A binder for Protein N-terminal glutamine amidohydrolase from Cyclophyllidea faces a mixed chemical surface: strand backbone that can form hydrogen bonds, oily side chains that can be covered, and charges of both signs. It must displace water here without stranding polar groups or crowding its partner.

The target sequence: MNLSRDDCIYTSHYCEENVYKLVETLKLGDSPTEVYAVFISNRSKKVPLFFQKSGHPPEGLVVWFDRTFWVYDLDTTLEFPCEVTRYWSKAIRPNSVFGQDFERYFRVVDGSMYLRHFASNRSHMHNVEGWLAPPPTYGAISTPETTHNLPRYIDFPLPTECLDSCVDEQLKLLPFGLVLTENAFYSFFTTNY

The starting design, a 63-residue minibinder: QDTEVDEVTLYPPPPEPVIIFETVDEDGDTHRVILELLEADDTPNAFGLGAYRYRFTRTRLPR

All structures and binding effects here are computed estimates that only experiments could confirm. Each trial makes one or more mutations in the incumbent, the best binder so far, and is compared with it.

Problem: What does P12S, in the binder's first strand, do to the starting design?

Solution: The modelled interface improves greatly, and this becomes the incumbent. Serine lies against target K46 just as proline did, while neighbouring binder Y11 gains contact with target Q52. That modest change does little to explain the gain; perhaps a small, less constrained residue lets the strand settle.

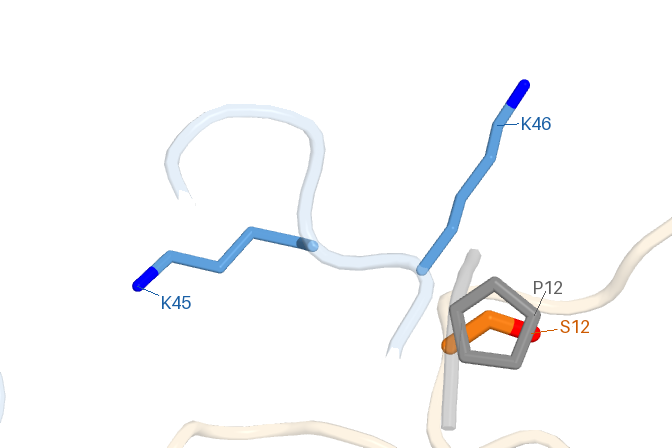
P12S beside target K45 and K46, with the old side chain gray, the new one orange and the target's residues blue. The close-ups each come from a single predicted structure, whose polar contacts are dashed; a bond that most other predictions lack is treated as absent in the text.

Problem: How does the binder fare with V8Y in the first strand and N45D, A46E and F47L in a loop?

Solution: By the model, it is far less likely to bind, so the incumbent stays. The new D45 approaches target E59, and the new E46 approaches both E16 and E59, which probably causes repulsion. Leucine at binder position 47 loses the ring's contacts with target F39, S41 and F156, and tyrosine at 8 loses target L49. Their separate costs are unknown.

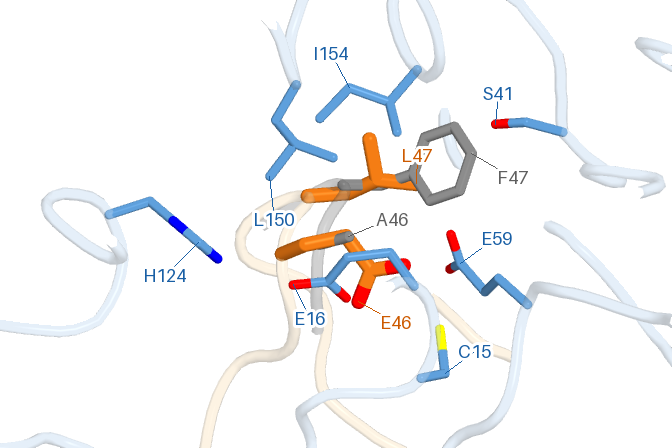
A46E and F47L near target E16, S41, E59 and I154.

Problem: What follows from combining D6Q, V8L, V24E and N45Q?

Solution: The modelled interface holds level, and the mutations are dropped. Binder position 6 trades its salt bridge with target R93 for a hydrogen bond, while leucine at 8 covers target P48, L49, F50 and F98 as valine did. The new E24 and Q45 form no lasting contact. These substitutions appear tolerable, at least together.

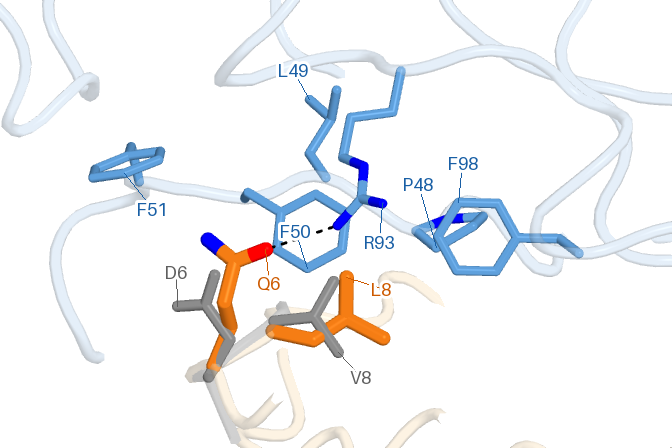
V8L and D6Q with target P48, L49, F50, R93 and F98.

Problem: Does F56Y, which adds a hydroxyl in the fourth strand, make a difference?

Solution: The design is about as likely to bind as before, by the model, and F56 stays. Either ring rests against target F50, V97 and F98. The hydroxyl finds no hydrogen-bond partner on the target, suggesting that the ring does the work.

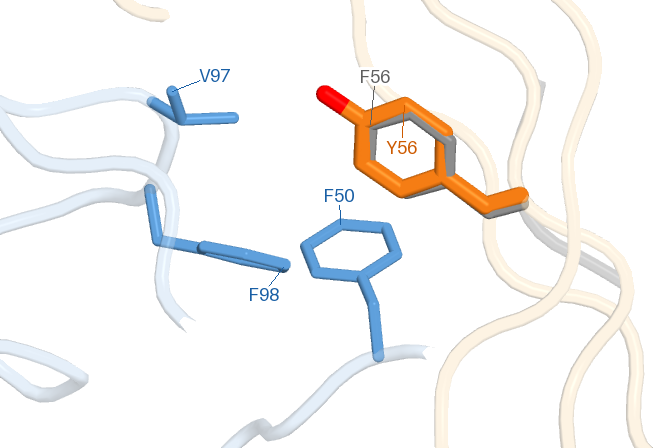
F56Y against target F50, V97 and F98.

Problem: What happens when L49I moves a side-chain branch in the binder's loop?

Solution: The modelled interface is essentially unchanged, so leucine is retained. Both isomers lean on target K45, and the hydrocarbon stem of a lysine can plausibly accommodate either shape.

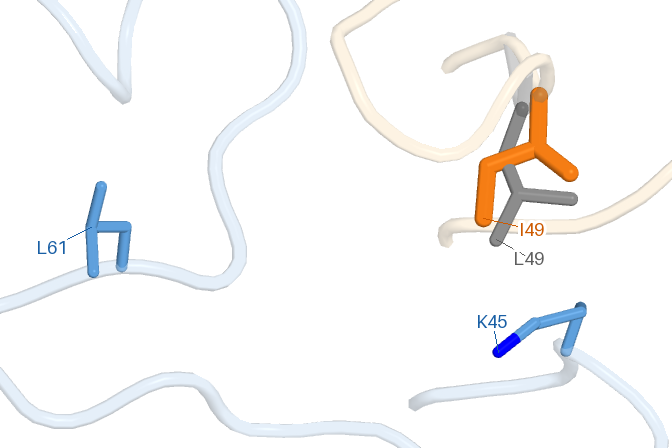
L49I near target K45 and L61.

Problem: What is the joint effect of V8Y, T9V and L10V in the first strand and F21V in the second?

Solution: The modelled interface deteriorates sharply, and the set is discarded. The new V9 preserves threonine's contacts, but Y8 again loses target L49. The shorter V10 no longer reaches target V47 or F102, and V21 gives up F98 and F102 entirely. Uncovering these aromatic rings is a likely cost, though no single mutation can be blamed.

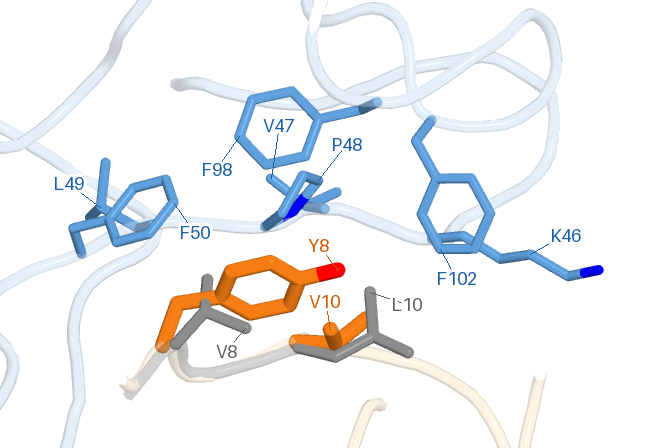
V8Y and L10V among target V47, P48, L49, F50, F98 and F102.

Problem: How do V24K, V33D, N45L and F47W compare with the incumbent?

Solution: They leave the binder less likely to bind, by the model, and are not kept. Tryptophan at binder position 47 still meets target F39 and I154 but loses S41 and F156. The new L45 gains a hold on target H13, K24 stays clear, and D33 only grazes V97. Binder E4 also loses its salt bridge with target R93, so the larger ring is just one suspect.

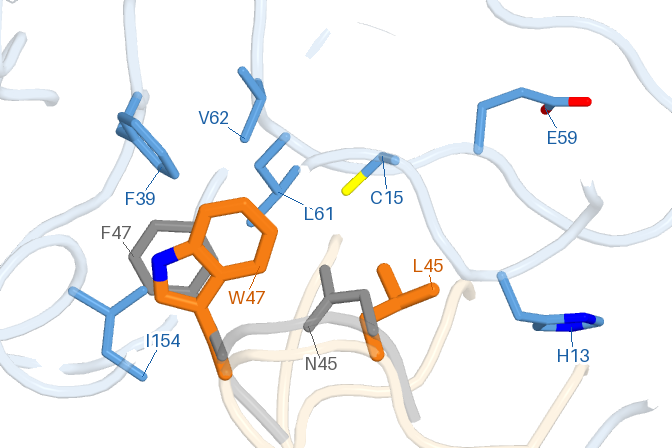
F47W and N45L near target H13, F39 and I154.

Problem: What does L10W alone do in the first strand?

Solution: The modelled interface deteriorates, and leucine stays. Tryptophan keeps target K46, P48 and F102 and adds F98, but loses V47, while binder Y11 loses target Q52. The bulky ring may disturb the strand's seating, so reaching a new partner need not mean a better fit.

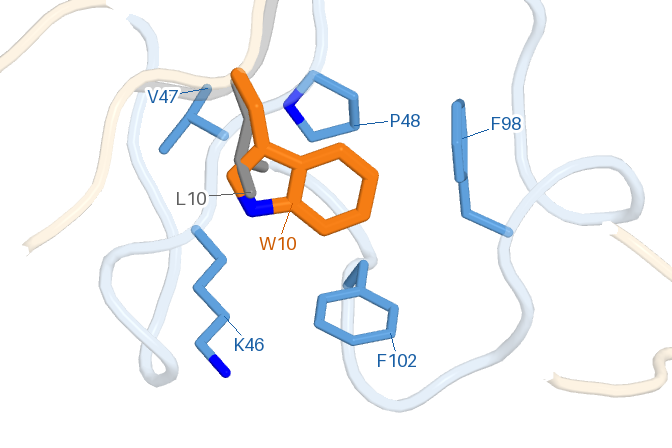
L10W with target K46, V47, P48, F98 and F102.

Problem: How does the same strand respond to S12I?

Solution: By the model, binding becomes less likely, so serine remains. Isoleucine still touches target K46, but binder L10 loses target K46 and V47, and binder Y11 loses Q52. Since serine outperforms both proline and isoleucine, this position seems to prefer a small, polar residue that lets its neighbours fit.

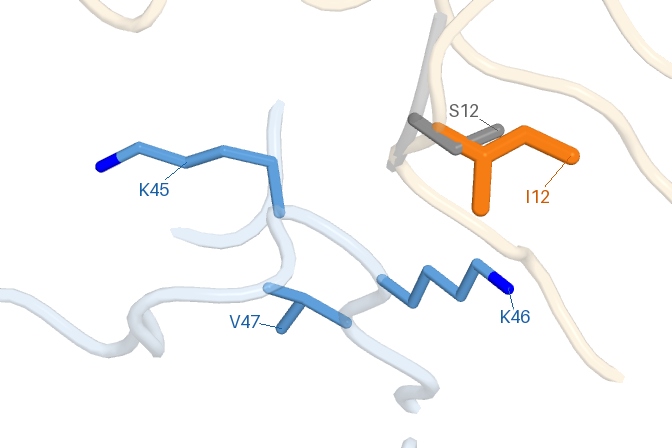
S12I beside target K45, K46 and V47.

Problem: What comes of making T9V, P13L, I19L and T57I together?

Solution: The modelled interface improves, and all four mutations pass into a new incumbent. Like threonine, binder V9 hydrogen-bonds through its backbone to target L49 and touches Q52. The new L13 has less contact with target K45 than proline did, and L19 and I57 stay off the target. Elsewhere, binder Y11 gains target P57, binder L35 gains F98, and binder F47 gains E59. The benefit may be indirect and cannot be assigned to one mutation.

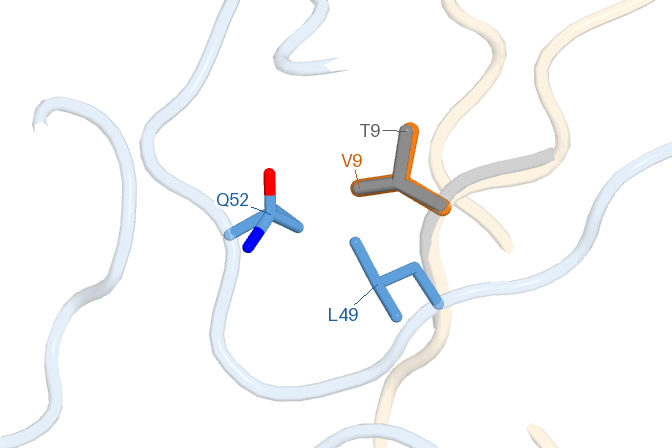
T9V beside target L49 and Q52.

Problem: What does F21P do in the second strand?

Solution: This variant is less likely to bind, by the model, and is set aside. Phenylalanine rests against target F98 and F102, whereas proline merely brushes V97. Binder V18 and I20 pick up those rings, but binder T23 loses F98 and binder D6 loses F50. Valine at 21 also lost the rings, which suggests that reach matters, and proline may additionally distort the strand.

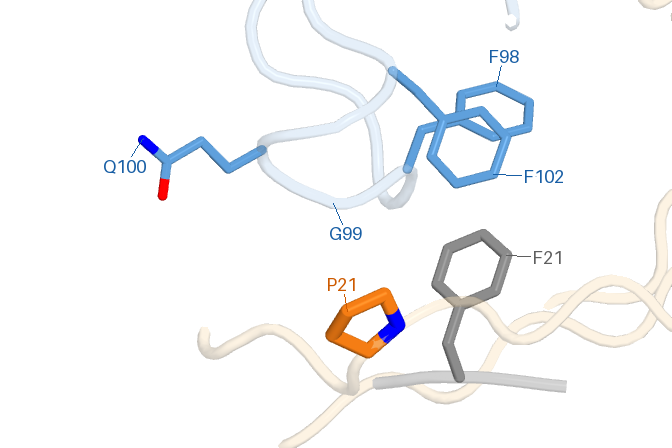
F21P near target F98 and F102.

Problem: How does the incumbent take L10V, D41L, N45P and A51Y?

Solution: The modelled interface deteriorates, and none is adopted. Valine at binder position 10 again falls short of target V47 and F102. Leucine at 41 touches target S54 but cannot make aspartate's hydrogen bond to H13, and P45 only skims L132. Tyrosine at 51 extends alanine's contact with target P57 to G55 and H56, apparently without offsetting the losses.

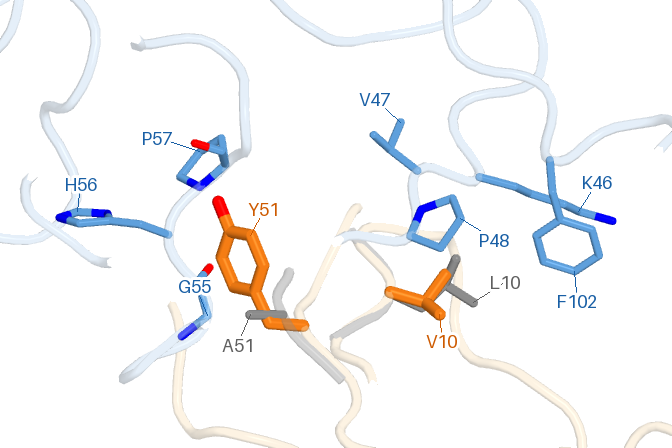
L10V and A51Y with target V47, G55, H56, P57 and F102.

Problem: What results from E4V, V8I and Y11H in the first strand, plus L49A in the loop?

Solution: Binding is much less likely, by the model, so the incumbent stands. The new V4 cannot form a salt bridge with target R93, I8 retains only F50, and A49 no longer reaches K45. Histidine at 11 keeps the backbone bond to target V47 and gains one to the backbone of P58, but loses tyrosine's contacts with L49, Q52 and P57. The damage is probably shared.

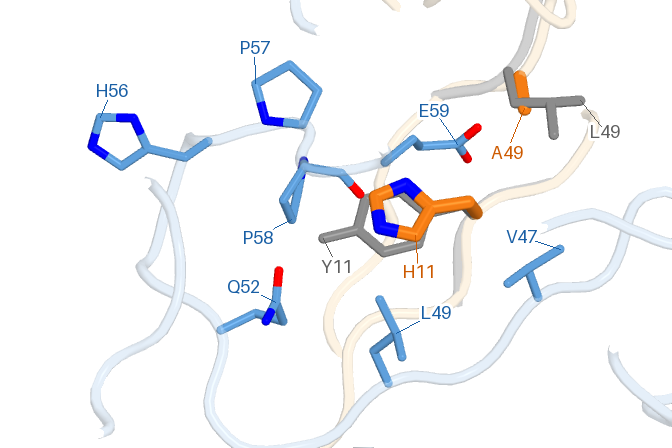
Y11H and L49A with target V47, Q52, P57, P58 and E59.

Problem: What happens with V9F, L13Y, P44G and A46T?

Solution: The modelled interface deteriorates severely, and the set is rejected. No reliable bound arrangement emerges, so new contacts cannot be read. In the incumbent, binder V9 pairs with target L49, binder P44 touches L132, and binder A46 sits against E16 and L150. Added bulk or a looser loop could be responsible, but that is conjecture.

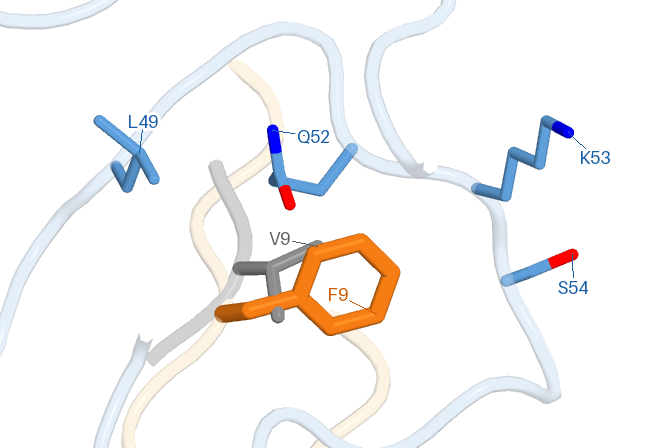
V9F near target L49, Q52, K53 and S54.

Problem: What is the effect of D6W, L10Y, F47K and F56W?

Solution: By the model, the design is far less likely to bind, and the incumbent is kept. Its position on the target is too uncertain to assign contacts. The mutations remove the acid that paired with target R93, enlarge two side chains facing its aromatic residues, and place a charge where a ring met target F39 and I154. Any of these could contribute.

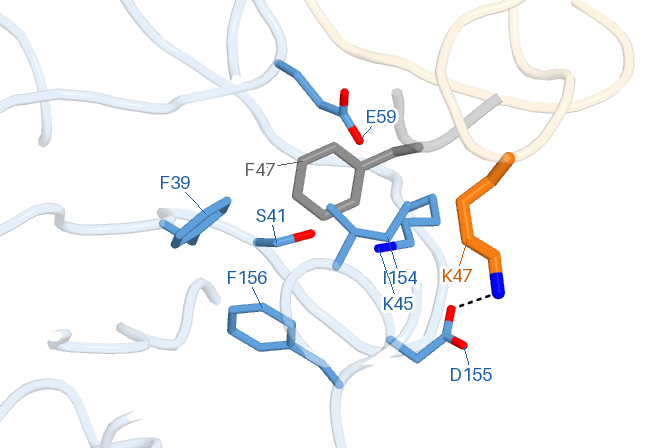
F47K near target F39, S41, E59 and I154.

The best design overall carries P12S together with T9V, P13L, I19L and T57I. Its interface is confidently predicted, and by the model it is far more likely to bind than the start.

The final sequence: QDTEVDEVVLYSLPPEPVLIFETVDEDGDTHRVILELLEADDTPNAFGLGAYRYRFIRTRLPR

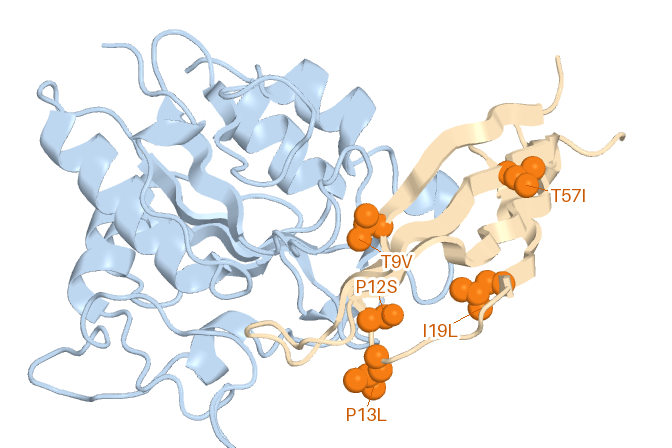
The whole final complex, with the target pale blue, the binder pale orange and side chains that differ from the start as orange spheres.

The predictions favor a binder strand whose positions 9 and 11 pair with the backbone of target L49 and V47. Along it, they favor valine or leucine at 8, leucine at 10, tyrosine at 11 and a small serine at 12. Aromatic rings at binder positions 21 and 56 cover the target patch of F50, V97, F98 and F102, with tyrosine tolerated at 56, while phenylalanine at 47 meets target F39 and I154. Binder acids at 4 and 6 face target R93, although the charge at 6 may be dispensable, and aspartate at 41 hydrogen-bonds to target H13.

Single mutations argue against tryptophan at binder position 10, proline or isoleucine at 12, and proline at 21. With less certainty, combined mutations argue against tyrosine at 8, shortening the side chain at 10 or 21, replacing F47, and placing acids at 45 and 46 beside the target's E16 and E59.